The target is a plasmid stabilization protein from the Telluria group.

Target sequence: MRYKVRLADTARADIAELVAYVRQSFGEQAAHTTFKQLQAKFKLLHANPDLGAPLPQLQMLMVTQYRSYVIAPHTRFIYEIEENEKTIFMHLVYGARQDFESVCFSRLARAK

Starting nanobody binder, numbered sequentially: EVQLVESGGGLVQAGGSLRLSCVASGIDVDDLFLAWYRQPPGNERDWVATIFGNVTLYADSVKGRFTVSRDNAKNTLYLQMNSLEPEDTATYYCWDLLEYIWGQGTLVTVSS

Predicted starting complex, target first:
């Protein structure tokens, strides 16, 4: 079964920020390669939305709908599965050096 | 079903300009990671440009001459090509990085 991947505005902004950083640091081709790598990971989620793991920090707060899919040591997709519509809703792309709990509260609680 | 249809190709003299269109149907163009690729005769497809959110990326060979843009009201991606050179001769494709689909292509021929 194939799930559709949808991006929240916050996830779009996160991806744009990541790509802009790669472009500034490593050039246009490297930034495009980053998009292709993200596509490869989205492809895996299309086929198997359960690849991401639940978030223990949010489960302790009784928030159980979010999953994290690690794509690199410091980069994660945070998403939710809408089973009735067979849709993966991507909420944010968490990157290096960000306070994980702060990002989760500010983005996920407000994005609801 | 998602479809991408390119148009606007044709014969143009070197130094001239041309605008290509890629009309998306079955999905909002704003939800797509869109790129332009081109395939010169007898060669592989080369990346040309990418647009996502407020980020635009260009291959070194076209930077400063080509501009990619999006019109959400018309659900259309554009490639404005200026200062065309014979080596720009190719079939141009738009491509969605998320859904992994290609358009049919539109031929651009640049004469000396």
């Amino acid at each position: 079964m194939r799930y559709k991947v949808r991006l929240a505005d916050t996830a779009r902004a996160d991806i744009a920020e990541l790509v802009a950083y790669v472009r500034q640091s490593f050039g246009e081709q490297a930034a495009h390669t980053t998009f292709k790598q993200l596509q490869a990971k989205f492809k895996l989620l299309h086929a198997n939305p359960d690849l991401g793991a639940p978030l223990p920090q949010l489960q302790m707060l009784m928030v159980t709908q979010y999953r994290s899919y690690v794509i690199a040591p410091h980069t994660r997709f945070i998403y939710e599965i809408e089973e009735n519509e067979k849709t993966i809703f991507m909420h944010l792309v968490y990157g290096a050096r960000q306070d994980f709990e702060s990002v989760c509260f500010s983005r996920l609680a407000r994005a609801k | 079903e998602v479809q991408l249809v390119e148009s606007g190709g044709g014969l143009v003299q070197a130094g001239g300009s041309l605008r290509l269109s890629c009309v998306a149907s079955g999905i909002d163009v704003d939800d797509l990671f869109l790129a332009w690729y081109r395939q010169p005769p007898g060669n592989e497809r080369d990346w040309v440009a990418t647009i996502f959110g407020n980020v635009t990326l260009y291959a070194d060979s076209v930077k400063g001459r080509f501009t990619v843009s999006r019109d959400n009201a018309k659900n259309t991606l554009y490639l404005q090509m200026n200062s065309l050179e014979p080596e720009d001769t190719a079939t141009y494709y738009c491509w969605d990085l998320l859904e992994y689909i290609w358009g049919q292509g539109t031929l651009v021929t640049v004469s000396s």

All structures and outcomes here come from computation, and none from experiment.

## Candidate 1

The binder's CDR2 residues T50 and L57 both touch target F35, and L57 also meets target R23, E28 and A31. What does T50G+L57N do?

Result: It is strongly disfavored by the calculation, with no reliable pose. Lost nonpolar surface is a likely cause, though either substitution could be responsible.

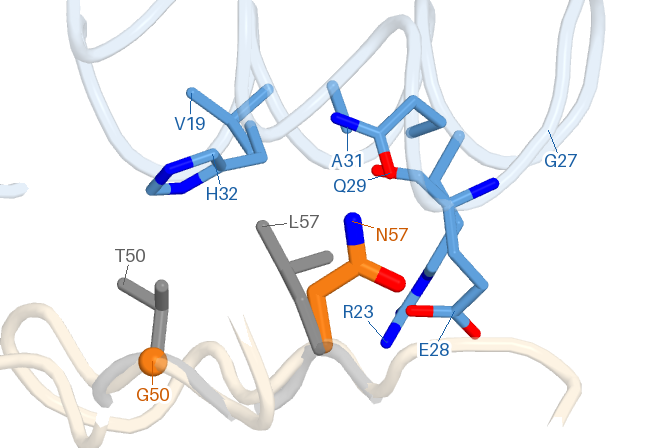
T50G+L57N overlaid on the parent pose near target R23, E28 and A31, with old side chains gray, new ones orange and target residues blue. Here and below, any dashes link polar atoms that lie close in one sampled model; the text counts only contacts that most of the models share.

## Candidate 2

Binder L57 lies against target A31 and F35, but also acidic E28. Would L57K suit this spot?

Result: The calculation strongly disfavors it and finds no convincing pose. A charge probably fits poorly on this partly nonpolar patch, where target R23 could also repel it.

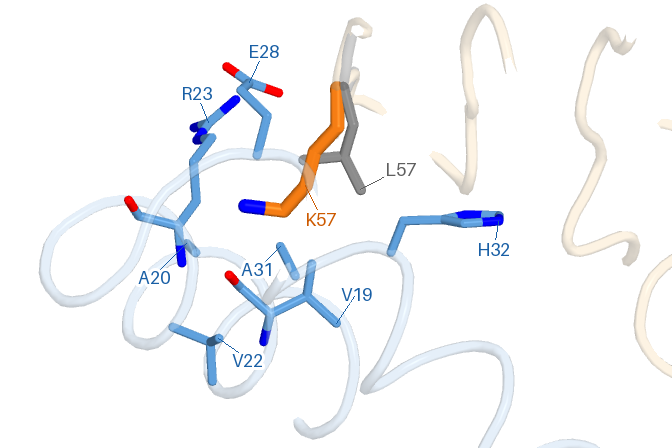
L57K overlaid on the parent pose near target R23, E28 and A31.

## Candidate 3

Binder D31 forms a salt bridge with target R12, F52 contacts target L7, R12, I15 and F35, and Y100 grazes target Q39 and K43. How does D31K+F52M+Y100E fare?

Result: It is favored by the calculation and becomes the parent sequence. Binder M52 touches target I15, V19 and F35, E100 meets target K43, and K31 rests against target R12 despite their like charges. Glutamate may suit its basic surroundings, but no substitution can be credited alone.

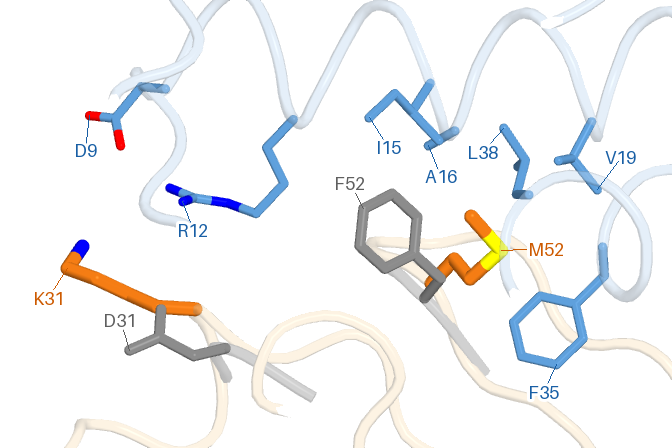
D31K and F52M near target D9, R12, I15 and F35.

## Candidate 4

Binder L57 now touches target V19, R23 and A31. What about an aromatic ring, L57F?

Result: The calculation favors it, so F57 is carried forward. The ring contacts target V19, E28, A31, H32 and F35. A broader, uncharged side chain seems to cover this helical surface better.

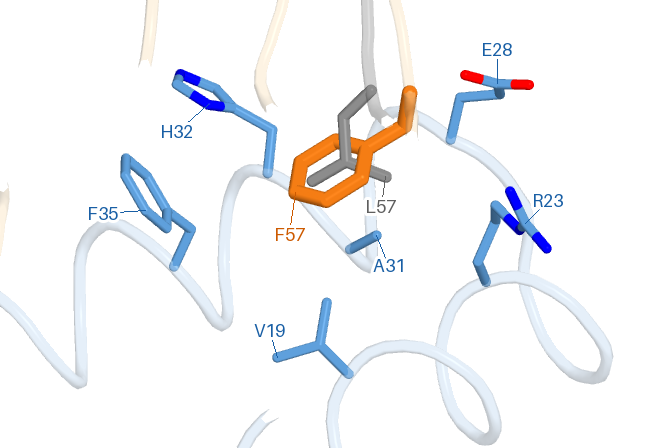
L57F among target V19, A31, H32 and F35.

## Candidate 5

Binder D30 brushes target R12, and T56 has a backbone hydrogen bond to target R23. In CDR3, L98 contacts target L7 and F42, with a backbone hydrogen bond to H46. What follows from D30E+T56L+L98W?

Result: This candidate is disfavored. Both hydrogen bonds survive and binder W98 adds target I15, but E30 has no lasting contact and binder E99 loses its salt bridge to target R6. The bulky tryptophan may disturb its neighbor, though it is not tested alone.

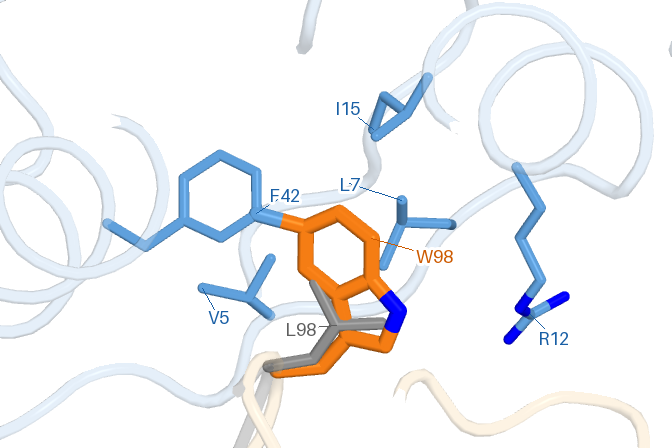
L98W near target L7, I15 and F42.

## Candidate 6

Binder D30 skims target R12, V55 touches target A16 and A20, and E100 pairs with target R2 while contacting K43 and H46. How does D30S+V55I+E100R compare?

Result: The calculation disfavors it. Binder S30 makes no consistent contact, I55 keeps the same partners, and K31 loses a salt bridge to target D9. Binder R100 sits near the positive target R2 and K43, so repulsion plausibly contributes.

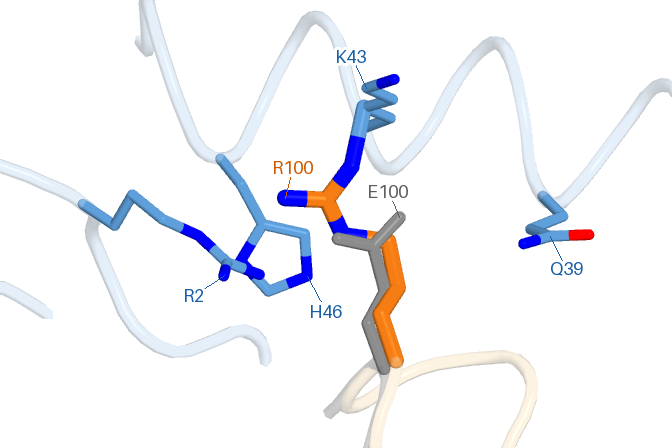
E100R beside target R2, K43 and H46.

## Candidate 7

Binder T50 touches target F35, Y58 has a backbone hydrogen bond to target E28, and L98 lies on target L7 and F42. What happens with T50L+Y58L+L98D?

Result: It is strongly disfavored, and no dependable pose emerges. Burying aspartate against hydrophobic residues is probably costly, although the other substitutions may share the blame.

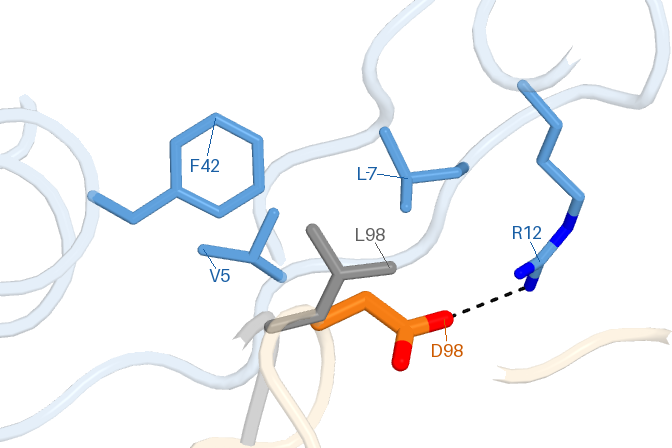
L98D near target L7 and F42.

## Candidate 8

Binder F57 spans target V19, E28, A31, H32 and F35, next to the backbone bond from binder Y58 to target E28. What does F57G+Y58F do?

Result: The calculation strongly disfavors the pair and cannot place the binder confidently. Glycine removes an entire contacting ring, a likelier cause than the missing tyrosine hydroxyl.

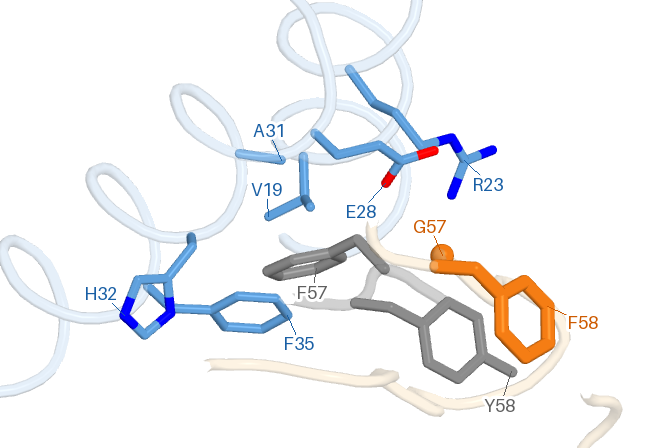
F57G+Y58F near target V19, E28, H32 and F35.

## Candidate 9

In CDR1, binder F33 contacts target R12 and I15, while G53 in CDR2 has no regular partner. How does F33W+G53V fare?

Result: The pair is favored and gives the next parent sequence. Binder W33 adds target L7 and F42, V53 meets target R12 and A16, and M52 also reaches target A16. Both substitutions plausibly fill unused space with nonpolar surface.

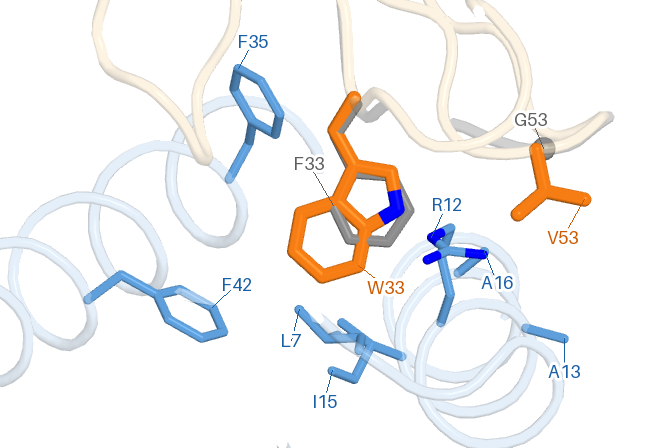
F33W+G53V near target L7, R12, A16 and F42.

## Candidate 10

Binder V53 touches target R12 and A16, Y58 bonds through backbone to target E28, and L97 contacts target F35, L38, Q39 and F42. What comes of V53Q+Y58N+L97F?

Result: The calculation is essentially indifferent, and the parent sequence stays. All three positions keep their partners, though a few contacts elsewhere lapse. These sites seem tolerant, unless opposing effects cancel.

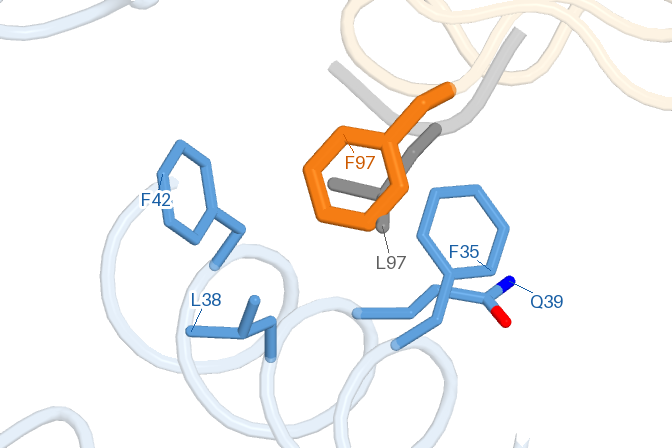
L97F beside target F35, L38, Q39 and F42.

## Candidate 11

Binder M52 touches target A16, V19 and F35, L98 lies on target L7 and F42, and E99 pairs with target R6. What about M52F+L98F+E99Y?

Result: The calculation favors it, and all three substitutions are kept. The pose shifts. Binder F52 contacts target R12, I15 and F35, and Y99 meets target K4. Binder F98 touches target V5, L7 and F42 and forms a main-chain hydrogen bond with V5, on a strand. Binder W33 gains target F35, L38 and a hydrogen bond to Q39. This new fit may outweigh the lost salt bridges to target R6 and D9.

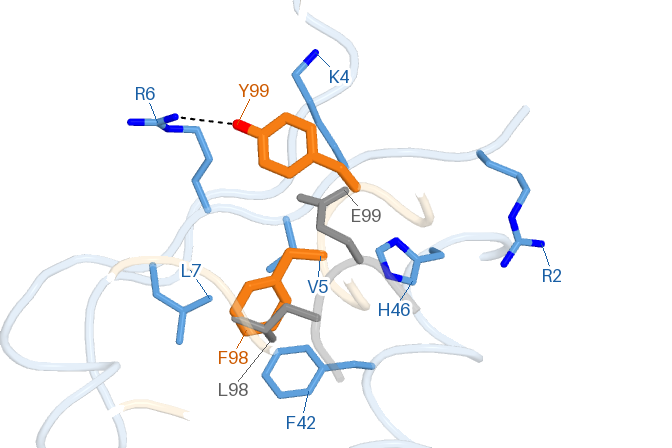
L98F+E99Y along target K4, V5, R6 and L7.

## Candidate 12

Binder F52 covers target R12, I15 and F35, F98 holds target V5, L7 and F42, and E100 pairs with target R2. What does F52L+F98V+E100Q do?

Result: It is strongly disfavored by the calculation. Binder L52 moves to target A16 and V19, V98 loses target V5 and F42, and Q100 bonds to the backbone of target Q39. Binder W33 loses its own bond to that glutamine. The smaller side chains probably cannot support the shifted pose.

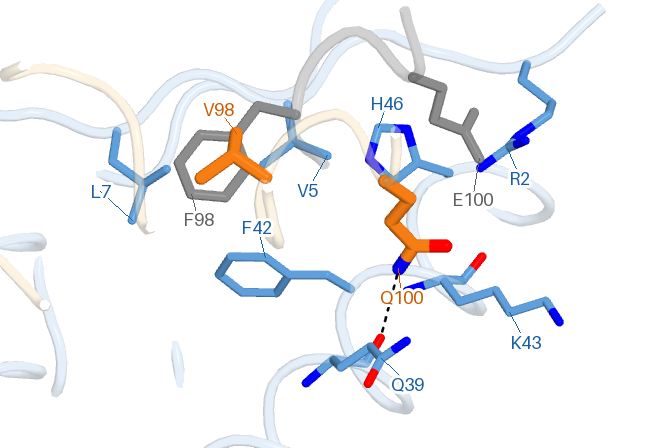
F98V+E100Q near target R2, V5, L7 and Q39.

## Candidate 13

Binder E100 contacts target R2 and H46, forming a salt bridge with the arginine. How does E100L compare?

Result: It is about neutral in the calculation and is not adopted. Leucine touches both residues without the salt bridge, suggesting that negative charge is dispensable here.

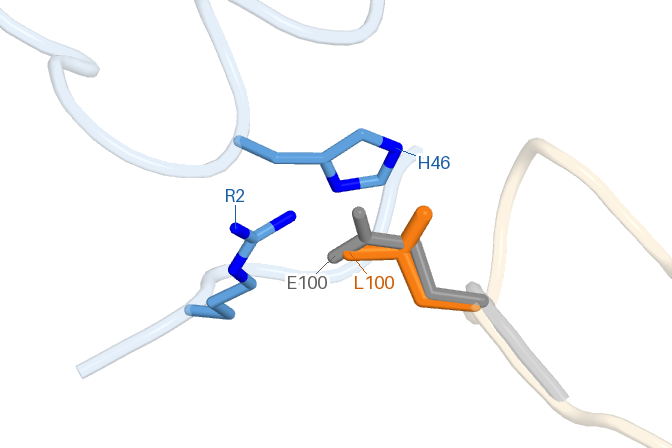
E100L beside target R2 and H46.

## Candidate 14

Binder N54 grazes target A16, and Y99 rests on target K4. What follows from N54D+Y99M?

Result: The calculation shows no real preference, leaving the parent sequence unchanged. Binder D54 remains marginal and M99 still meets target K4, so that contact apparently needs no ring.

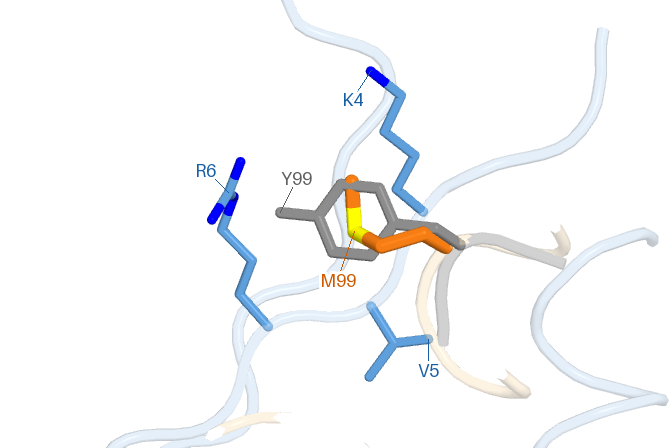
Y99M near target K4, V5 and R6.

## Candidate 15

Binder F52 sits against target R12, I15 and F35. What does adding a hydroxyl, F52Y, do?

Result: The calculation strongly disfavors it. Binder Y52 hydrogen-bonds to the backbone of target R12 and gains A16, but leaves F35. Binder V55 loses target V19 and F35, and W33 loses its bond to target Q39. Accommodating the hydroxyl appears to disrupt the surrounding packing.

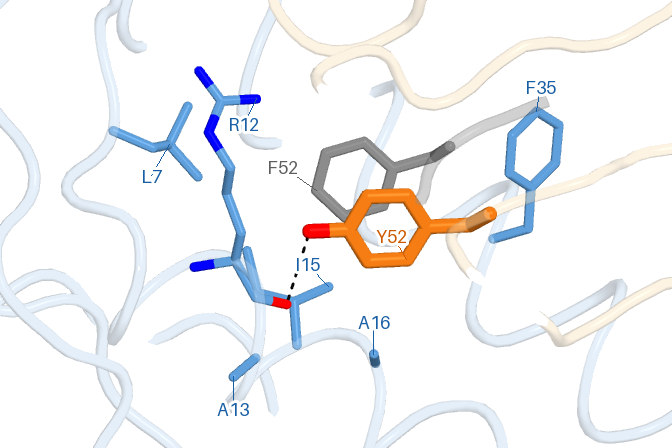
F52Y near target R12, I15, A16 and F35.

## Candidate 16

Binder D30 only brushes target R12, while W95 in CDR3 lies on target Q39 and K43. How does D30W+W95T fare?

Result: This pair is strongly disfavored. Binder W30 reaches target D9 and R12, but T95 has no stable contact and W33 loses its bond to target Q39. Removing the ring at 95 probably costs more than adding one at the rim returns, though neither is tested alone.

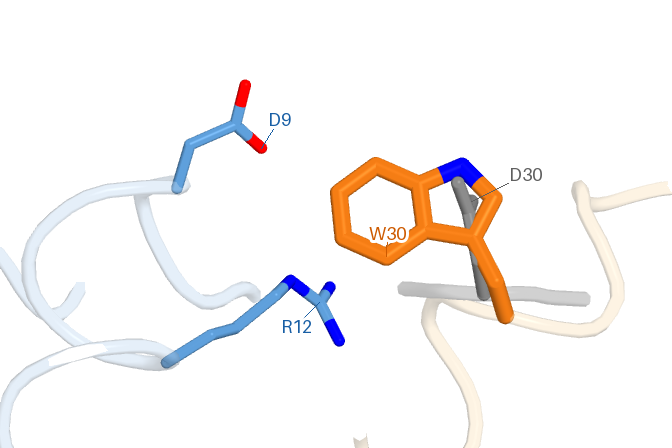
D30W beside target D9 and R12.

## What the predictions favor

The best design is candidate 11, strongly favored over the start and with a confidently predicted interface. It carries D31K+F33W+G53V+L57F+L98F+E99Y+Y100E, with position 52 back to phenylalanine.

Its sequence: EVQLVESGGGLVQAGGSLRLSCVASGIDVDKLWLAWYRQPPGNERDWVATIFVNVTFYADSVKGRFTVSRDNAKNTLYLQMNSLEPEDTATYYCWDLFYEIWGQGTLVTVSS

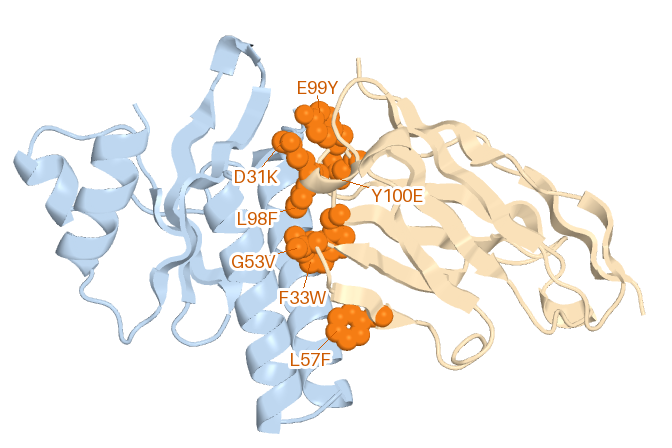
The whole complex, with the target pale blue, the binder pale orange and side chains that differ from the start as orange spheres.

The predictions favor aromatic and nonpolar coverage of the target's helices. Binder W33, F52 and F57 surround target F35, supported by T50 and V55. Binder W95 and L97 cover target Q39 and K43, while F98 joins target F42 to the strand at V5 and L7. The clearest single-substitution evidence supports phenylalanine at binder position 57 over leucine, and at 52 over tyrosine.

Binder positions 53, 54, 97 and 99 appear more tolerant, and 100 accepts glutamate or leucine. The calculation argues against lysine at 57 and a hydroxyl at 52. From combined substitutions, it also cautions against aspartate at 98, arginine at 100, and small side chains at 57, 95 or 98.